Researcher: Which surface of the target does the binder cover?

Modeller: A largely helical face, with adjoining loops, of the gamma subunit of dissimilatory-type sulfite reductase from Candidatus Aminicenantes bacterium ADurb.Bin147. Nothing here is measured in a lab: structures and outcomes alike are computed predictions.

Researcher: The target sequence is: MPLKTYGNTTVDVDAEGYLTDFSQWTRTVAEAIAAEEGFAALGPAHWKVIEFMQKEYKENGQVPSIRRLNKSGVASTKELYELFPGGPAKKAARIAGLKKPEGCV

The starting nanobody, numbered sequentially rather than by an antibody scheme, is: QVQLQESGGGLVQPGGSLRLSCIASGRNGRLISYGWFRQVPGKERTFVSGINDEGDDTYYVNSVKGRFTISRDRAKNTVYLQMNSLKPEDTAVYYCAAQHSVGSAGYWGQGTQVTVSS

Here is the predicted structure of the unmutated complex.
Amino acid sequence: MPLKTYGNTTVDVDAEGYLTDFSQWTRTVAEAIAAEEGFAALGPAHWKVIEFMQKEYKENGQVPSIRRLNKSGVASTKELYELFPGGPAKKAARIAGLKKPEGCV
Amino acid sequence: QVQLQESGGGLVQPGGSLRLSCIASGRNGRLISYGWFRQVPGKERTFVSGINDEGDDTYYVNSVKGRFTISRDRAKNTVYLQMNSLKPEDTAVYYCAAQHSVGSAGYWGQGTQVTVSS
Repeated sequence: MPLKTYGNTTVDVDAEGYLTDFSQWTRTVAEAIAAEEGFAALGPAHWKVIEFMQKEYKENGQVPSIRRLNKSGVASTKELYELFPGGPAKKAARIAGLKKPEGCV
Repeated sequence: QVQLQESGGGLVQPGGSLRLSCIASGRNGRLISYGWFRQVPGKERTFVSGINDEGDDTYYVNSVKGRFTISRDRAKNTVYLQMNSLKPEDTAVYYCAAQHSVGSAGYWGQGTQVTVSS
């Protein structure tokens, strides 16, 4: 799998740019992935979603769908598209260091 | 154009309490979201708690849930973090952050030191 370097951190990603293992995730890596996705920076609203997604993954082994995120109250579907334009589930999962969301099946 | 100023940090014994304040000022600052982050030297800044502009939607990371309370006084344009039952591992520089629209970059304060030591 290809290696990517973010500053002084080298990580192993799959062909679509998802971390192959969460132990590689740091907030610096998350900011670098966000920059690749075209975000200026991650603000409090972004970090709220990222933290929720990581907590859900740790507890349930599942990457939350847009539907799950909306029902949880962490962010509405509209807010998710505004926070992570052009593919909110995929981009948020990638930034959070999680696996590709199942909604792509 | 938005400026954030934190205050309320200090030295406190384990089990003690502190209340952090963050005053937002500046023009064109319709802020939609606020958060507290903390940073231990040599470590990354980490998210602690968030609140929306209305003050009715709060979020806490598990390590502070039940001990910390985020709140907002819209009249004073201030966000608070009430920190109770403080532990040595809460020692960090605490930063206030805000975001004025979903697609915009965030704003950060300069930080306030919290030290929990016996």

Each variant builds on the best design so far, the reference. What happens with Val102Ser and Gly106Leu, both in the binder's CDR3 loop?

Modeller: Neither old residue has a known partner, since the starting design has no reliable placement on the target. The variant ranks far better and becomes the reference. Leu106 rests against the target's Ala41 and Gly43, while Ser102 makes no lasting contact. Leucine plausibly suits this exposed stretch of small residues, but the mutations arrive together, so neither can claim the credit.

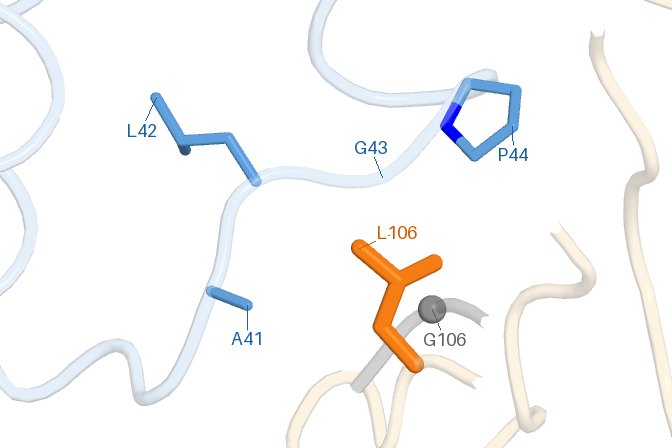
Gly106Leu beside target residues Ala41 to Pro44, with the old side chain gray, the new one orange and the target's residues blue. Dashes in these pictures mark polar contacts in a single prediction; only those that persist from model to model count as bonds in the text.

Researcher: What about Tyr59Val in CDR2?

Modeller: Tyr59 lies against the target's Lys48 and Glu51. The predicted effect is strongly negative. Valine keeps both partners, but the binder's framework shifts: its Glu44 loses hydrogen bonds to target Thr28, and its Val61 moves from target Glu51 to Arg27. The larger ring may be needed to seat the binder.

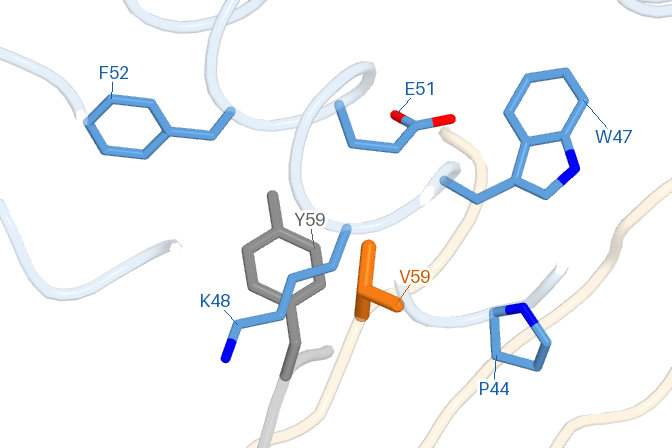
Tyr59Val with the target's Trp47, Lys48, Glu51 and Phe52.

Researcher: And Gly35Glu in CDR1?

Modeller: Gly35 just grazes the target's Pro44. The variant is much less likely to bind, by the model, and has no dependable docking position. There is probably little room here for a side chain.

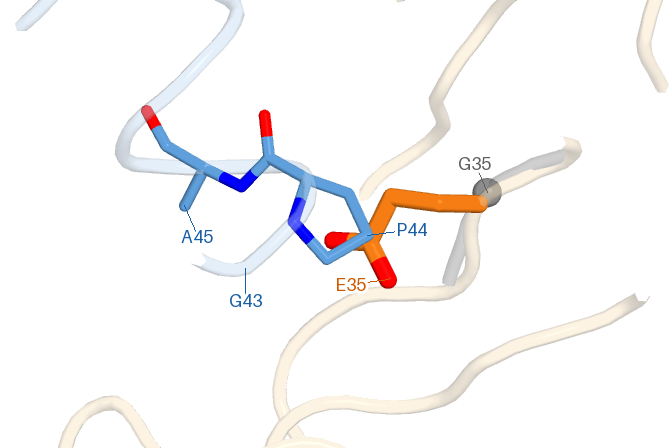
Gly35Glu laid onto the reference pose, near target Gly43, Pro44 and Ala45.

Researcher: Suppose Tyr34Phe in CDR1 comes with Asp57Arg in CDR2.

Modeller: Tyr34 brushes target Pro44, and Asp57 forms a salt bridge with target Lys48. The pair is predicted to be very harmful, leaving the binding mode uncertain. Arginine would replace attraction to that lysine with repulsion, a reasonable suspect, though this variant cannot separate the mutations.

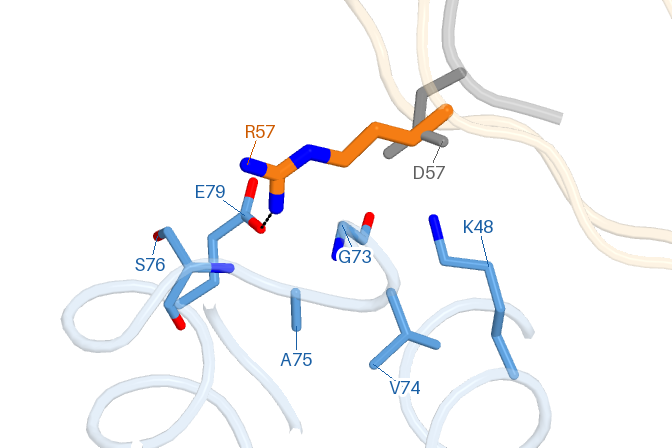
Asp57Arg with the target's Lys48, Val74 and Glu79.

Researcher: How does Ile32Tyr fare in CDR1?

Modeller: Ile32 has no consistent partner on the target. The variant ranks better, so Tyr32 joins the reference. Its ring meets target Ala45, suggesting that the longer, flat side chain spans a gap isoleucine leaves open.

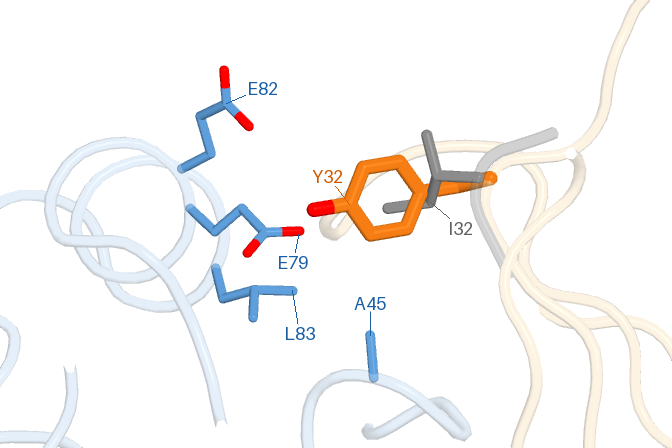
Ile32Tyr with the target's Ala45, Glu79, Glu82 and Leu83.

Researcher: What does Tyr59Arg do?

Modeller: In this reference, Tyr59 sits against target Lys48 and Val74. The variant ranks far worse, and the model cannot place it with confidence. Losing the ring probably costs packing, and a positive charge beside Lys48 may add to the trouble.

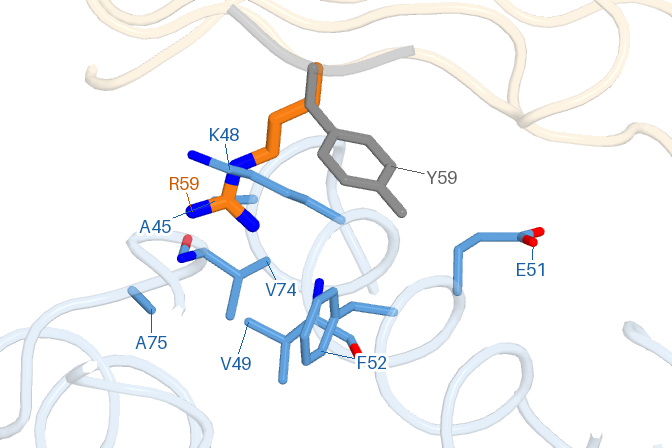
Tyr59Arg laid onto the reference pose, near target Lys48, Glu51 and Val74.

Researcher: What about Ser102Ile?

Modeller: Ser102 by now touches target Glu82. The mutation is predicted to be helpful and is carried forward. Isoleucine reaches both Glu82 and Leu83, probably offering the leucine a better nonpolar partner. Nearby, the binder's Gln99 and Gly103 gain hydrogen bonds to the backbone of target Ala41 and Ala40, respectively. Target Pro44 gains binder Ser33 as a neighbour but loses Phe37 and Gln99, and the latter also leaves target Gly43.

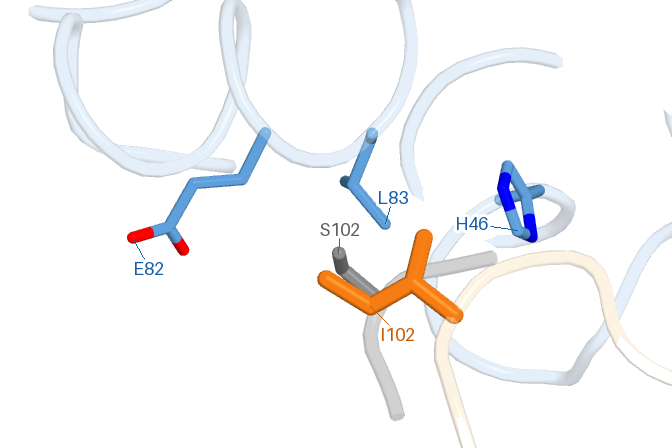
Ser102Ile with the target's His46, Glu82 and Leu83.

Researcher: And Tyr59Ser?

Modeller: Tyr59 now covers target Lys48, Glu51 and Val74. By the model, this variant is far less likely to bind. Serine reaches only Lys48, while binder Phe47 loses that lysine and binder Val61 loses Glu51. A hydroxyl without the ring seems too small to support this patch.

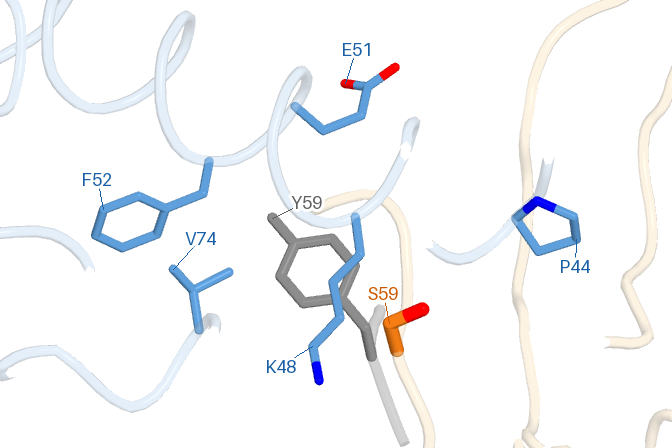
Tyr59Ser with the target's Lys48, Glu51 and Val74.

Researcher: What happens with Gly35Met?

Modeller: The glycine has only its faint contact with target Pro44. The predicted effect is sharply negative, with no convincing pose. Methionine is flexible and uncharged, so bulk looks like a better explanation at this position than charge.

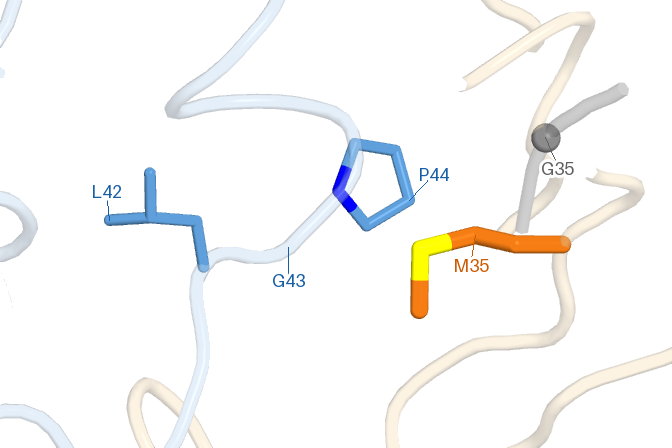
Gly35Met with the target's Leu42, Gly43 and Pro44.

Researcher: How about Ile102Leu?

Modeller: Ile102 nestles against target Glu82 and Leu83. The variant ranks much worse. Leucine holds no stable contact, the binder's Gln99 and Gly103 lose their hydrogen bonds to target Ala41, and its Ser33 leaves Pro44. A new hydrogen bond from binder Tyr32 to target Glu79 does not compensate. Since these side chains are isomers, shape probably matters, with isoleucine's branch near the backbone perhaps steadying the loop.

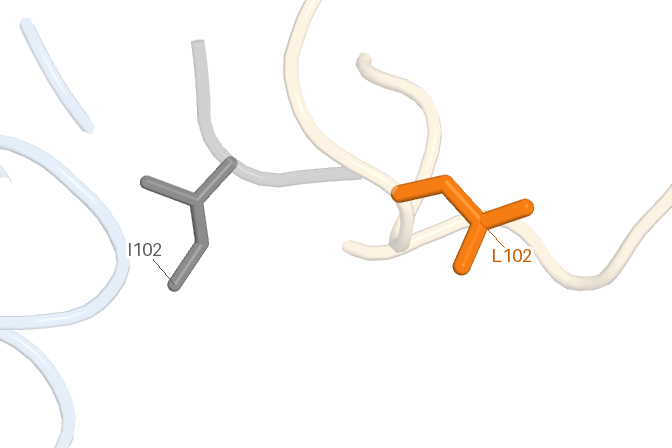
Ile102Leu with the old binder laid onto the new pose, and no target residue close enough to be drawn.

Researcher: What does Tyr34Gln do?

Modeller: Tyr34 only skims target Pro44. The mutation is predicted to be harmless, ranking about the same, and the reference keeps tyrosine. Glutamine makes the same marginal contact, so the ring appears dispensable. That points further toward Asp57Arg in the earlier pair, without proving it responsible.

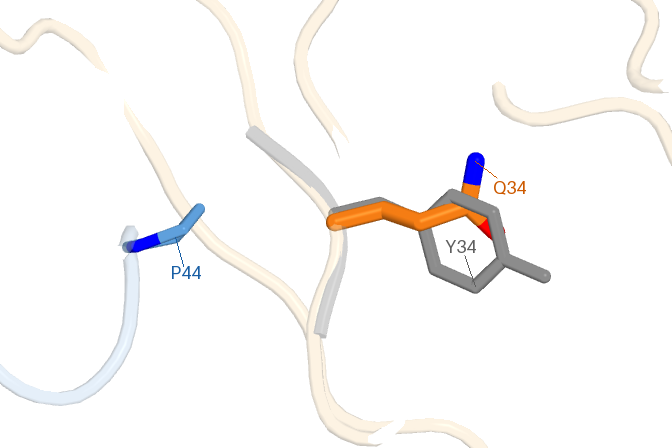
Tyr34Gln with the target's Pro44.

Researcher: And Gly35Leu?

Modeller: Gly35 is again at the edge of target Pro44. Leucine is predicted to be highly harmful, and no trustworthy complex emerges. It might seem a natural nonpolar partner for proline, but it probably crowds either the target or the binder's own residues.

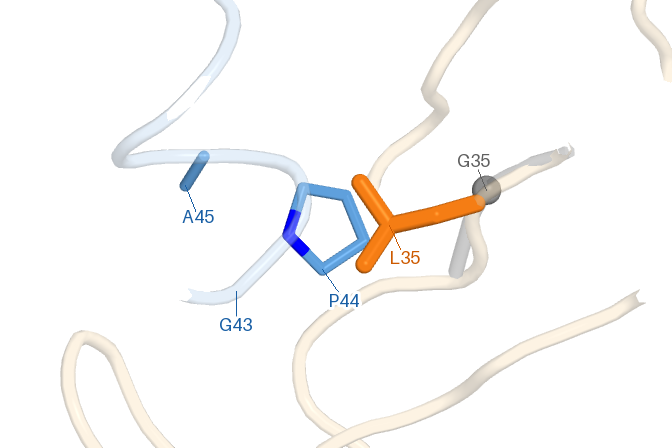
Gly35Leu laid onto the reference pose, near target Gly43, Pro44 and Ala45.

Researcher: What about Gly35Pro?

Modeller: This replaces the same light touch on target Pro44. The variant ranks far worse and finds no settled position. Proline adds bulk too, and it restricts the backbone and removes an amide hydrogen, which could disturb the binder's strand.

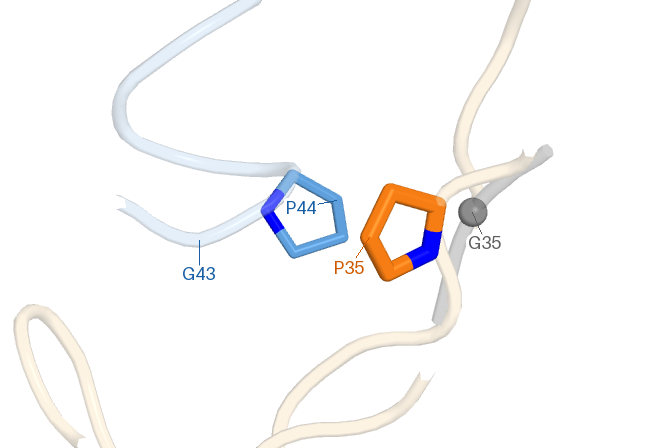
Gly35Pro laid onto the reference pose, near target Gly43 and Pro44.

Researcher: Take Tyr32Phe together with Ser33Ala, both in CDR1.

Modeller: Tyr32 now contacts target Ala45 and Leu83, and Ser33 contacts Pro44. The variant is much less likely to bind, by the model. Both new residues keep those partners, although binder Leu106 loses target Ala41. The contacts hardly explain so large a drop. Each mutation removes a hydroxyl, and either loss could matter.

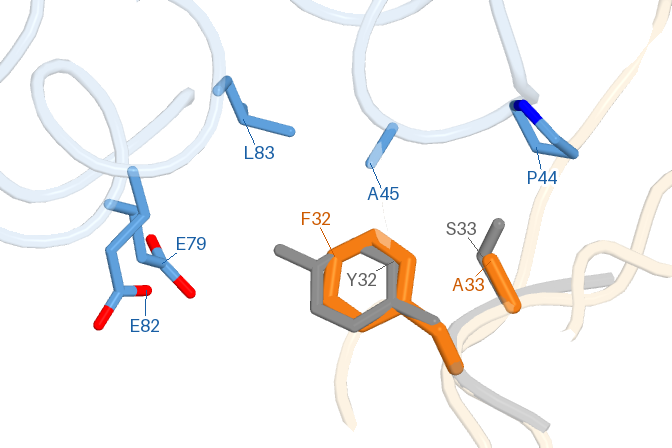
Tyr32Phe and Ser33Ala with the target's Pro44, Ala45 and Leu83.

Researcher: How does Tyr32Arg compare?

Modeller: It replaces the ring lying on target Ala45 and Leu83, and the predicted effect is negative. Arginine forms a salt bridge with target Glu82 but gives up that packing. The exposed charge pair is apparently worth less than covering the nonpolar patch.

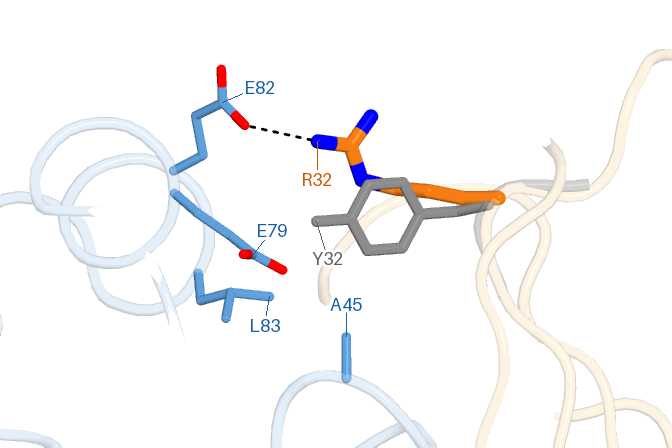
Tyr32Arg with the target's Ala45, Glu82 and Leu83.

Researcher: And Tyr32Ile, restoring the starting residue?

Modeller: Again the tyrosine's partners are target Ala45 and Leu83. The variant ranks far worse. Isoleucine makes no persistent contact, and binder Ser33 comes away from target Pro44. This agrees with the forward mutation: the position seems to need reach as well as nonpolar character.

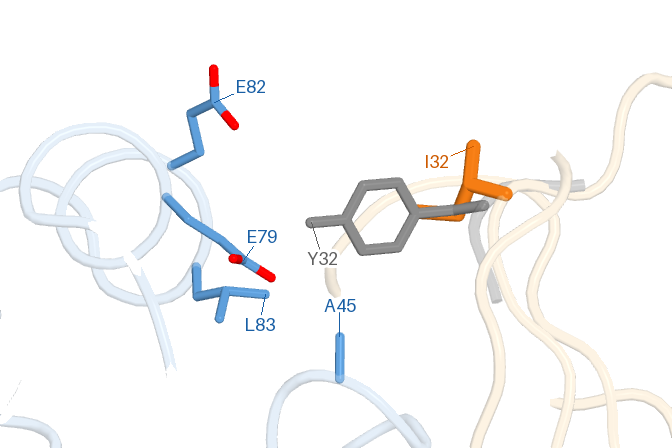
Tyr32Ile with the target's Ala45, Glu82 and Leu83.

Researcher: What if Tyr32Phe is paired with Ser33Val?

Modeller: The old residues cover target Ala45 and Leu83 through the tyrosine, and Pro44 through the serine. The combination is predicted to be very harmful. Val33 stays on Pro44, but Phe32 loses its hold. Binder Phe47 and Tyr59 part from target Lys48 and Val74, respectively, and binder Gln99 loses its hydrogen bond to Ala41. Valine may nudge the binder out of place, but phenylalanine is never tested alone, so the cause stays open.

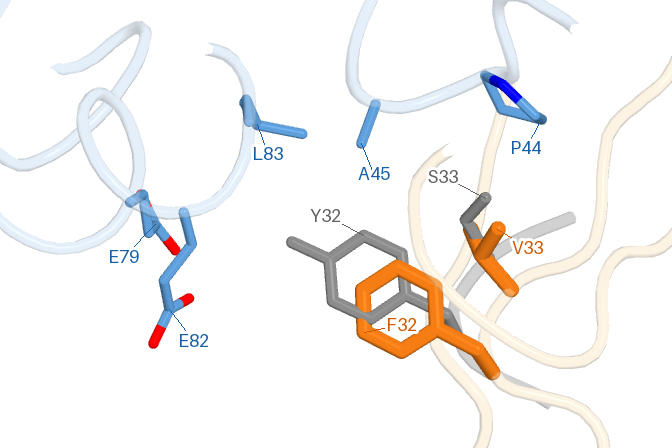
Tyr32Phe and Ser33Val with the target's Pro44, Ala45 and Leu83.

Researcher: What about Ser33Leu with Tyr59Trp?

Modeller: Ser33 adjoins target Pro44, while Tyr59 spans target Lys48, Glu51 and Val74. The predicted effect is strongly negative, and the model offers no secure arrangement. Both replacements are larger and could overfill their sites, but neither can be singled out.

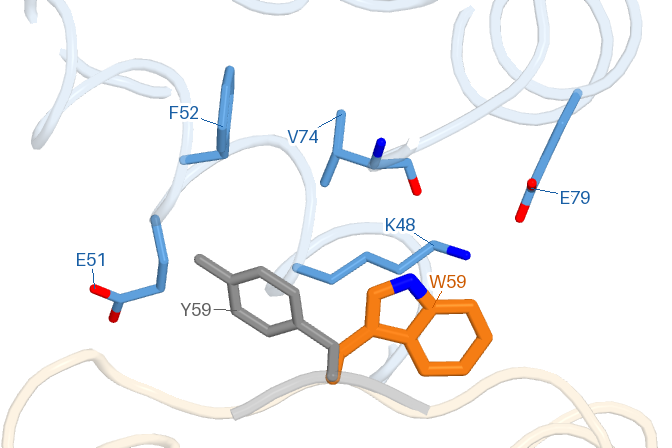
Tyr59Trp laid onto the reference pose, near target Lys48, Glu51 and Val74.

Researcher: Which design is best overall?

Modeller: The one carrying Ile32Tyr, Val102Ile, reached by way of serine, and Gly106Leu. It ranks far better than the start and has a confidently predicted interface. Its sequence is: QVQLQESGGGLVQPGGSLRLSCIASGRNGRLYSYGWFRQVPGKERTFVSGINDEGDDTYYVNSVKGRFTISRDRAKNTVYLQMNSLKPEDTAVYYCAAQHSIGSALYWGQGTQVTVSS

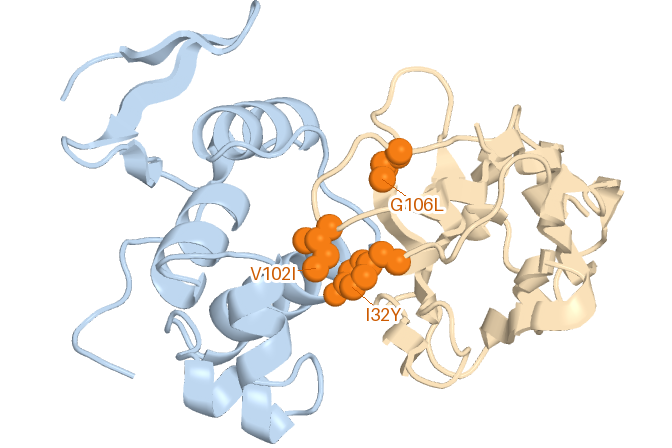
The final complex, with the target pale blue, the binder pale orange and side chains that differ from the start as orange spheres.

Researcher: So what does this target want from a binder?

Modeller: The predictions favor shape-matched cover of its nonpolar patches. On the binder, that means tyrosine at 32 over target Ala45 and Leu83, isoleucine at 102 against Glu82 and Leu83, and tyrosine at 59 across Lys48, Glu51 and Val74. Binder Leu106 lies along the target's Ala41 to Gly43, while Gln99 and Gly103 hydrogen-bond to that loop's backbone.

They also favor keeping binder Gly35 and, less certainly, Ser33 beside target Pro44 and Asp57 opposite Lys48. Position 34 tolerates glutamine. The framework contributes too, with binder Phe37 and Phe47 on target Trp47 and binder Glu44 hydrogen-bonded to Arg27 and Thr28, though these positions go untested.

The changes to avoid, by the model, are added bulk at 35, small or positive residues at 59, leucine at 102, and trading the tyrosine at 32 for a shorter side chain or a salt bridge.